Designing a minibinder for restriction endonuclease subunit S

The target was restriction endonuclease subunit S from Lactobacillales, possibly a single domain of it: MQLLVNSWEQRKLEDMSTITDTKHATAPTSESITNYRMIITSNVRMGKLLITGMDYVTKSVYEEWSERIHLKSEDVVFSREAPIGEAAVIPKDNNCYFLGQRMVAIRPNAFLNSYFLLASFLIPKFKKEVFVRNSESTTVANFGIPSIKKYKISIPKLIEQRKIGKILNSLDTTIASNQRHPFLLKIHPRPPP

The starting binder was: MSLIDKTIKEVSKFVSPEKTKKIRKVNEKLDKIMGKKDKKSPKEQYKRFLGFRWGVLILLINQ

The predicted pose of the binder on its target:
Amino acid sequence: MQLLVNSWEQRKLEDMSTITDTKHATAPTSESITNYRMIITSNVRMGKLLITGMDYVTKSVYEEWSERIHLKSEDVVFSREAPIGEAAVIPKDNNCYFLGQRMVAIRPNAFLNSYFLLASFLIPKFKKEVFVRNSESTTVANFGIPSIKKYKISIPKLIEQRKIGKILNSLDTTIASNQRHPFLLKIHPRPPP
Amino acid sequence: MSLIDKTIKEVSKFVSPEKTKKIRKVNEKLDKIMGKKDKKSPKEQYKRFLGFRWGVLILLINQ
């Protein structure tokens, strides 16, 4: 067996994942606390899902907006605007999350690790590509579904992806222990290692 | 032992000794650029560590 340790393969994101948006309408929110949470662009920052202050919806709204996809742990959510390119991994917790209209879900297949994908979105190469496409827009700055699907990602063997994912988790655990992190002020499950 | 040193120790479990040395150099370079101090305000320490995270990810992903 030959390992391509120094030669990562280029693959289109659509070949490695299912990419889904939601209905393009504003979901009504609930003033009452529920377990059904709407992810909007302000809830994704620096690779983290910001759950504190995230809107609640009723179960019926959640089901309506989840018609195309019911988000599950290890799905990656991606912001198409304001700011473009922020991403986070859906945690395993007691909340049911769904996409707001400016958000996209990326569900990796068996050959793509969710935390490796997140790490790829955190580096300058990805941010540079988003900036170039945004600068070429003539009307509204966005990063549409076709552009996300065609995005080429450099992918090592799955075992290397897992190592990179675990390294990202170690880095983020250190950040949480060193800083007043929003998750430390609210009792929520952390993203898995 | 600093939090960054503890992190490097944990990360070294997943990478070669050569890569571990490169990761330490990332931290040294950031000390030069942003200052050595993890005695800065919590906000500044957070930004310093985000820079370290970013440098490590670049090292691991950019071939």

Every structure and every change in binding was predicted, not measured.

The predicted affinity conferred by lysine in place of binder Phe14 and asparagine in place of Gln45 fell far below that of the starting design. No reliable complex emerged. Phe14, on helix 1, had lain against target Lys166 and Ile167, while Gln45 only grazed the target, so putting a positive charge beside Lys166 seemed the likelier problem.

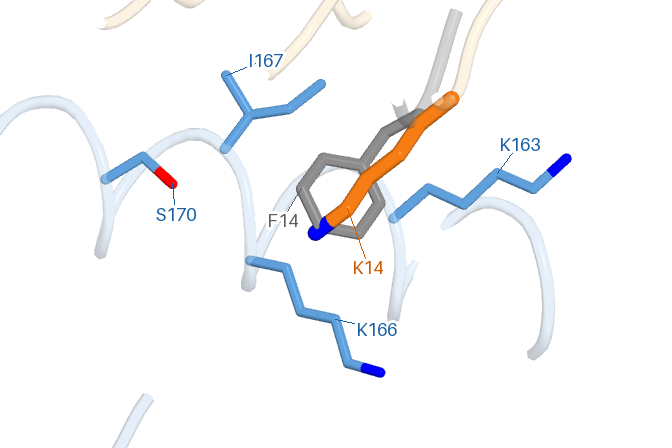
Lysine (orange) in place of binder Phe14 (gray), overlaid on the earlier pose, with target Lys166 and Ile167 (blue). Only one of the repeated predictions is pictured each time, with dashes for its possible hydrogen bonds; the text counts only contacts that most of the models share.

Tyrosine in place of Lys43 and isoleucine in place of Leu57 in the binder produced far looser predicted binding than the running best. The candidate could not be placed with confidence. Lys43 had made no lasting contact, which cast suspicion on position 57, where leucine had reached from helix 3 to target Ala119 and Leu122.

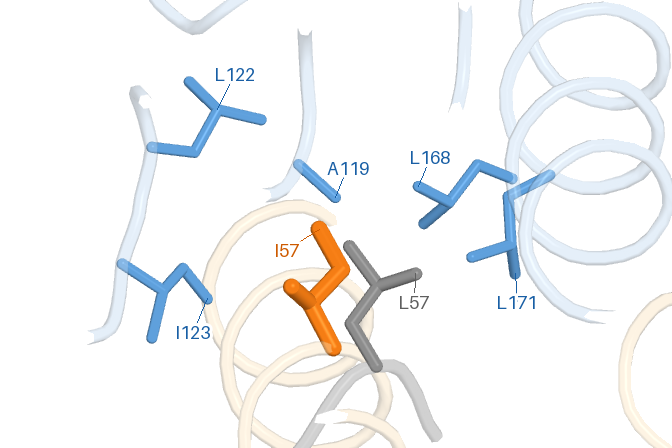
Isoleucine in place of binder Leu57, with target Ala119, Leu122 and Leu168.

What leucine in place of binder Val11 and glycine in place of Phe14 produced was much weaker modelled binding, with no dependable pose. Both original side chains had touched target Ile167. Glycine removed the aromatic ring and may also have loosened the helix.

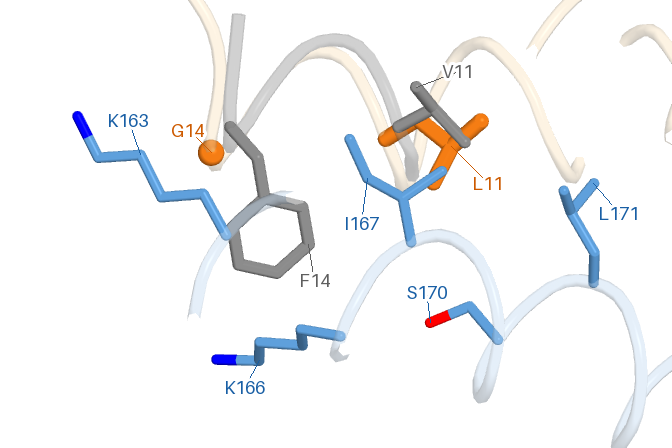
Leucine and glycine in place of binder Val11 and Phe14, with target Lys166 and Ile167.

With phenylalanine in place of binder Leu57 and valine in place of Ile58, predicted affinity trailed far behind the running best. The pose was uncertain. The ring may have crowded target Ala119 and Leu122, while valine offered less surface to target Ile123 and Pro124.

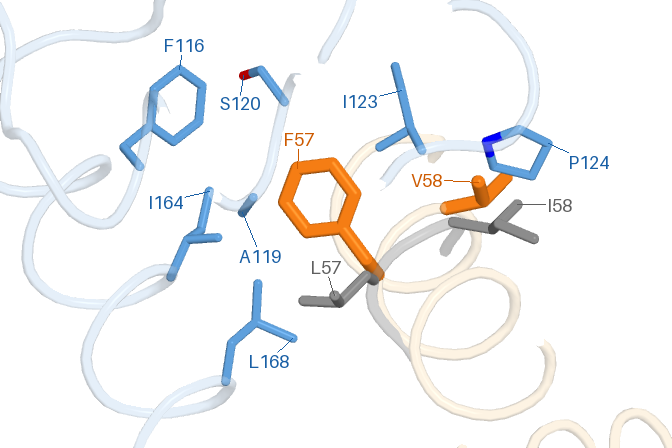
Phenylalanine and valine in place of binder Leu57 and Ile58, with target Ala119, Ile123 and Pro124.

Isoleucine in place of both Leu57 and Leu60 in the binder gave much looser computed binding. Position 60 still met target Ile167, but position 57 traded target Ala119 and Leu122 for Leu168, which binder Arg53 no longer touched. Since leucine and isoleucine are isomers, side-chain shape apparently mattered here.

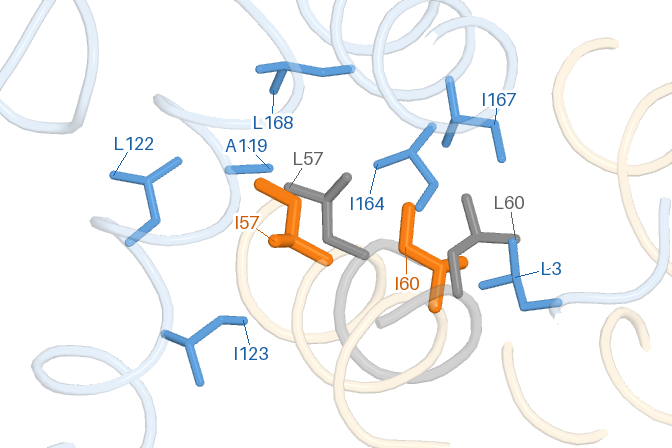
Isoleucine in place of binder Leu57 and Leu60, with target Ala119, Leu122, Ile167 and Leu168.

What arginine in place of binder Leu60 and asparagine in place of Gln45 produced was far weaker predicted binding, without a credible complex. Leu60 had rested on target Ile167, a hydrophobic partner probably ill suited to a charged group.

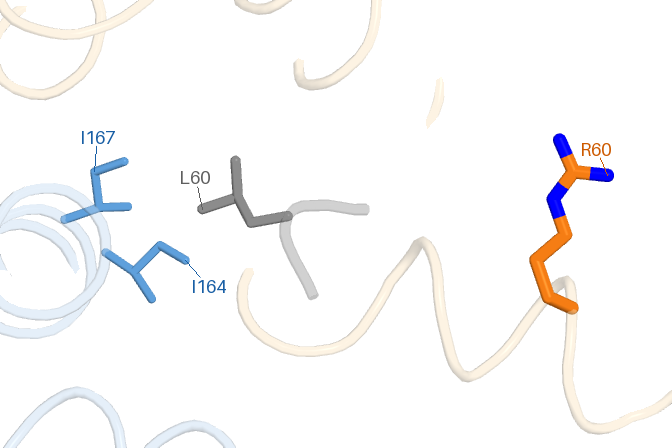
Arginine in place of binder Leu60, overlaid on the earlier pose, with target Ile164 and Ile167.

The affinity expected from alanine in place of binder Gln45 and lysine in place of Ile61 lay far below that of the running best. No arrangement was convincing. Ile61 had nestled among target Trp8, Ala119, Ile123 and Ile164, where burying a charge would presumably be costly.

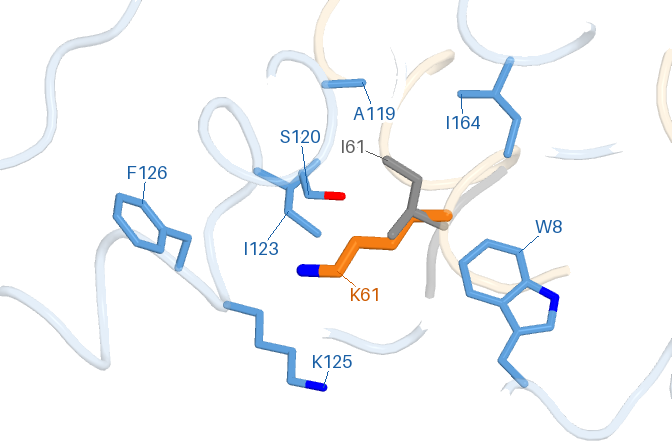
Lysine in place of binder Ile61, overlaid on the earlier pose, with target Trp8, Ala119, Ile123 and Ile164.

Arginine in place of binder Glu10 and methionine in place of Ile58 produced roughly equivalent predicted binding, so the starting design remained the running best. Glu10 had skimmed target Ser170, whereas arginine hydrogen-bonded to that residue's backbone and to target Thr174. Methionine still covered target Ile123 and Pro124. The added hydrogen bonds came with no net gain.

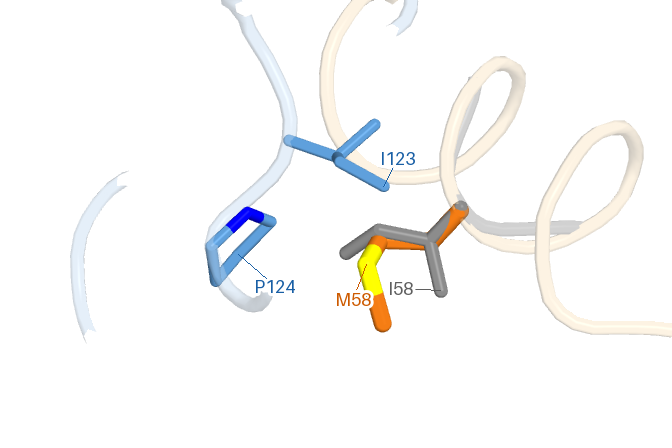
Methionine in place of binder Ile58, with target Ile123 and Pro124.

What asparagine in place of binder Tyr46 and glutamate in place of Trp54 produced was tighter predicted binding, and this candidate became the running best. Asn46 gave up tyrosine's contact with target Ile175 but stayed against Gln179 and hydrogen-bonded to it. Glu54 kept tryptophan's contact with target Pro124 and added a salt bridge to Lys127. Polar groups seemed to suit these polar neighbours, though neither edit was tested alone.

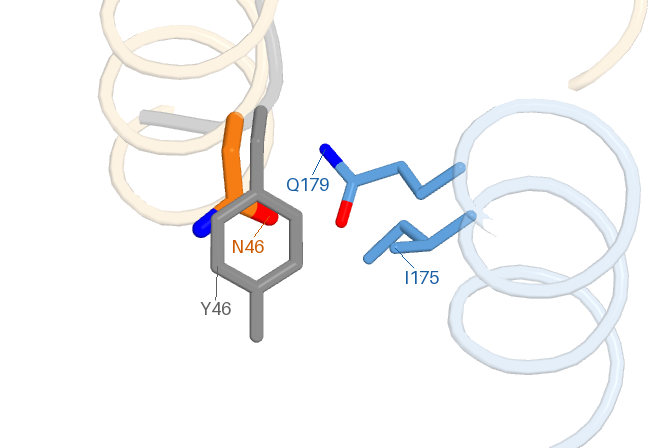
Asparagine in place of binder Tyr46, with target Ile175 and Gln179.

The modelled affinity conferred by arginine in place of binder Glu10 and phenylalanine in place of Leu57 fell far short of the new running best. The binder found no reliable placement. Arginine had been tolerated earlier, which pointed to the ring as a poor fit against target Ala119 and Leu122.

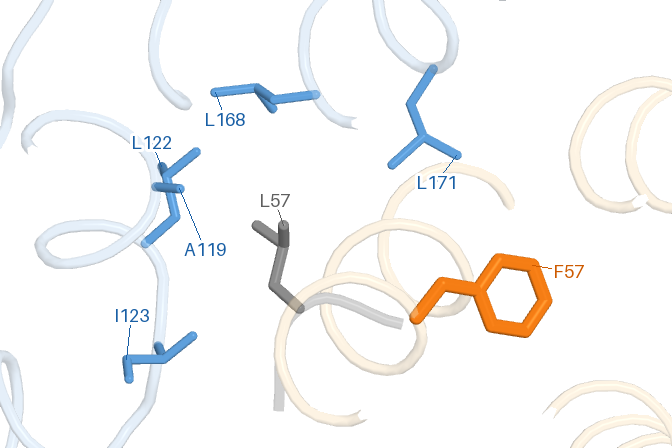
Phenylalanine in place of binder Leu57, overlaid on the earlier pose, with target Ala119 and Leu122.

Alanine in place of binder Val11 and valine in place of Ile61 gave looser predicted binding than the running best. Alanine still touched target Ile167. Valine kept target Ile123 and picked up Ser120 but lost Trp8, Ala119 and Ile164, suggesting an underfilled pocket. The polar links to target Gln179 and Lys127 also disappeared.

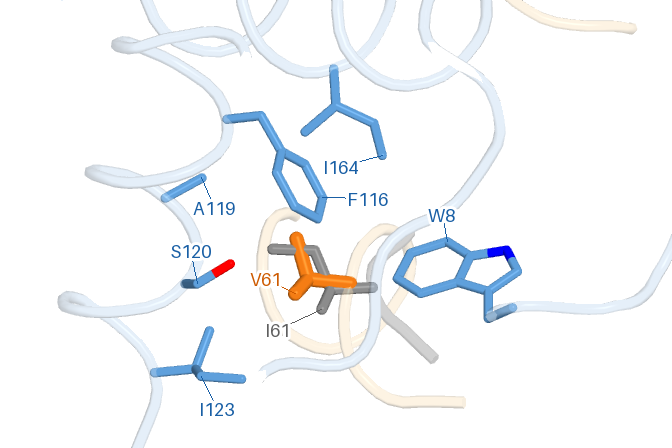
Valine in place of binder Ile61, with target Trp8, Ser120, Ile123 and Ile164.

What aspartate in place of binder Phe52 and histidine in place of Arg53 produced was much weaker computed binding, with an unresolved pose. Both original residues had leaned on target Leu171. Arg53 had also touched target Leu122 and Leu168, hydrogen-bonded to the Met46 backbone and formed a salt bridge with Asp172. Histidine, shorter and mostly neutral, probably could not do the same, and aspartate brought charge to a hydrophobic contact.

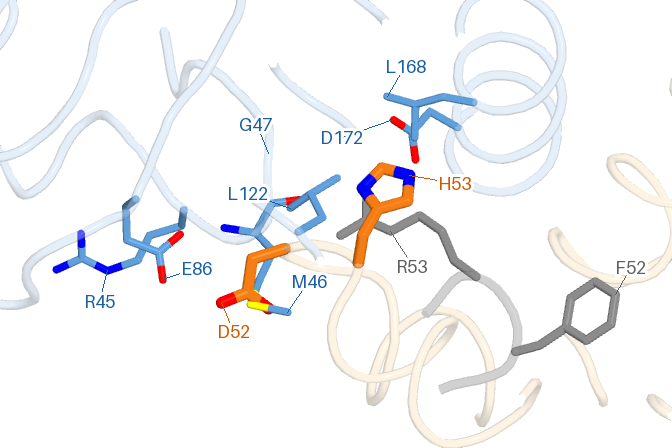
Aspartate and histidine in place of binder Phe52 and Arg53, overlaid on the earlier pose, with target Met46 and Asp172.

The predicted affinity with isoleucine in place of binder Glu10 and leucine in place of Ile58 trailed that of the running best. Position 10 went from no stable contact to brushing target Ser170, and leucine retained target Ile123 and Pro124. The contacts did not explain the decline.

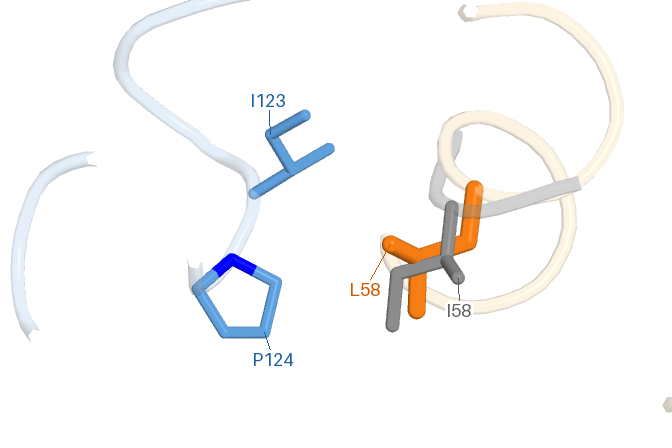
Leucine in place of binder Ile58, with target Ile123 and Pro124.

Leucine in place of binder Arg53 and isoleucine in place of Leu60 produced far looser modelled binding and no trustworthy complex. Leucine could not supply arginine's bonds to target Met46 and Asp172, and isoleucine may have fitted poorly against target Ile164 and Ile167.

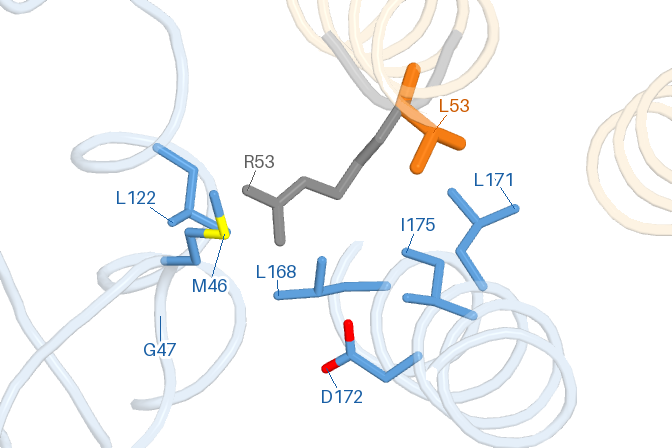
Leucine in place of binder Arg53, with target Met46, Leu168 and Asp172.

What isoleucine in place of binder Glu54 and phenylalanine in place of Ile61 produced was essentially unaltered predicted binding, and neither was kept. Ile54 stayed on target Pro124 but lost the salt bridge to Lys127. Phe61 retained its predecessor's partners and added target Phe116 and Ser120. Gain and loss may have cancelled, or both may have mattered little.

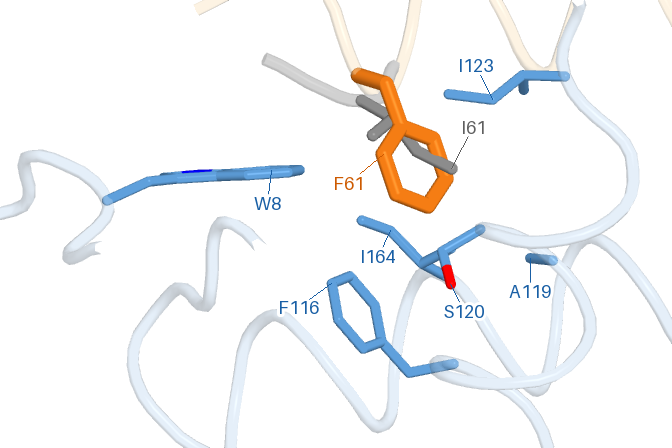
Phenylalanine in place of binder Ile61, with target Trp8, Phe116, Ser120 and Ile164.

The predicted affinity conferred by isoleucine in place of binder Glu10 and tyrosine in place of Phe14 exceeded that of the running best, and both edits were carried forward. Unlike glutamate, Ile10 settled against target Ser170, Leu171, Thr174 and Ile175. Tyr14 kept target Lys166 and Ile167 and reached Lys163, while binder Asn46 lost its hydrogen bond. Ile10 had hardly engaged when paired with Leu58, so its contribution seemed to depend on context.

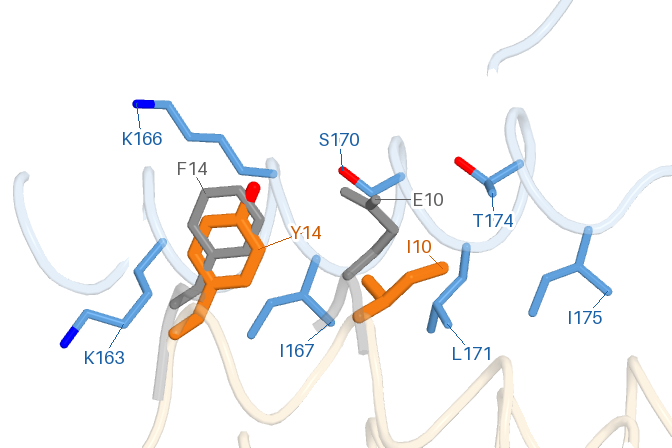
Isoleucine and tyrosine in place of binder Glu10 and Phe14, with target Lys163, Ile167, Leu171 and Ile175.

Glutamate in place of binder Asp31 and threonine in place of Ile58 gave looser predicted binding than this running best. Position 31, on helix 2, stayed off the interface, and threonine still touched target Pro124. Binder Ile10, however, lost target Ser170 and Leu171, suggesting an indirect effect.

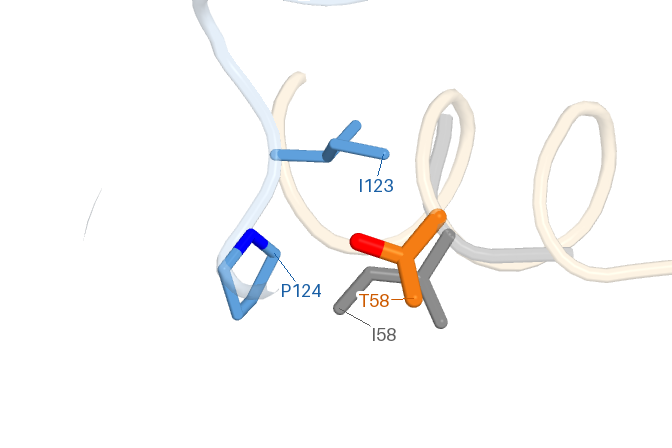
Threonine in place of binder Ile58, with target Ile123 and Pro124.

What glutamate in place of binder Asp31 and serine in place of the loop residue Lys36 produced was weaker computed binding. Neither position held a lasting contact before or after, yet the binder shifted and its Ile10 again left target Ser170 and Leu171. The recurring Glu31 may have been responsible, but local contacts offered no mechanism.

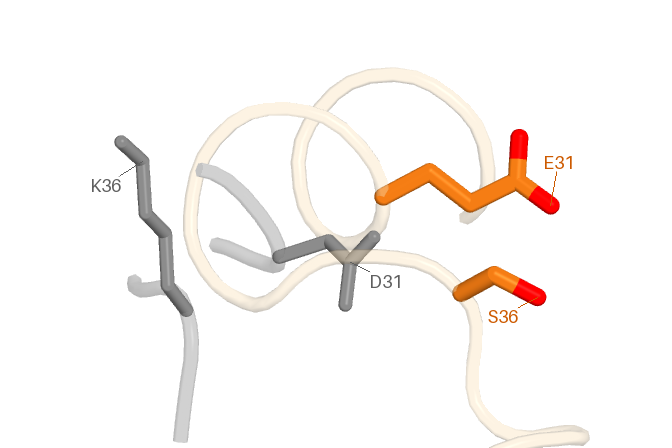
Glutamate and serine in place of binder Asp31 and Lys36, with no target residue near enough to show.

The best design overall carried Ile10, Tyr14, Asn46 and Glu54, had a confidently modelled interface, and was predicted to bind far better than the start: MSLIDKTIKIVSKYVSPEKTKKIRKVNEKLDKIMGKKDKKSPKEQNKRFLGFREGVLILLINQ

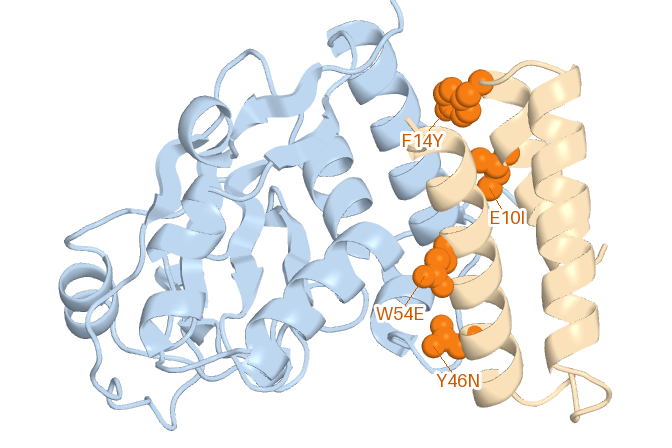
The final complex, with the target pale blue, the binder pale orange and the changed side chains as orange spheres.

The predictions favored a hydrophobic face on binder helix 3: Leu57 against target Ala119 and Leu122, Leu60 against target Ile164 and Ile167, and isoleucine, or perhaps phenylalanine, at 61 beside target Trp8. Binder Phe49, Leu50, Val56 and Ile58 extended that face, and Arg53 supplied a long, positive side chain to reach target Asp172 and the Met46 backbone. On helix 1, they favored isoleucine at 10 together with tyrosine at 14, lying along the target from Lys163 to Ile175. The binder's polar Asn46 and Glu54 helped as a pair, although their hydrogen bond and salt bridge did not persist in the final model.

Because edits came in pairs, the cautions remained inferences. The predictions argued against charge at binder positions 14, 52, 60 and 61, glycine at 14, and replacing Arg53. They also disfavored reshaping Leu57 or Leu60, shrinking Ile61, and assuming that residues away from the interface could be changed freely.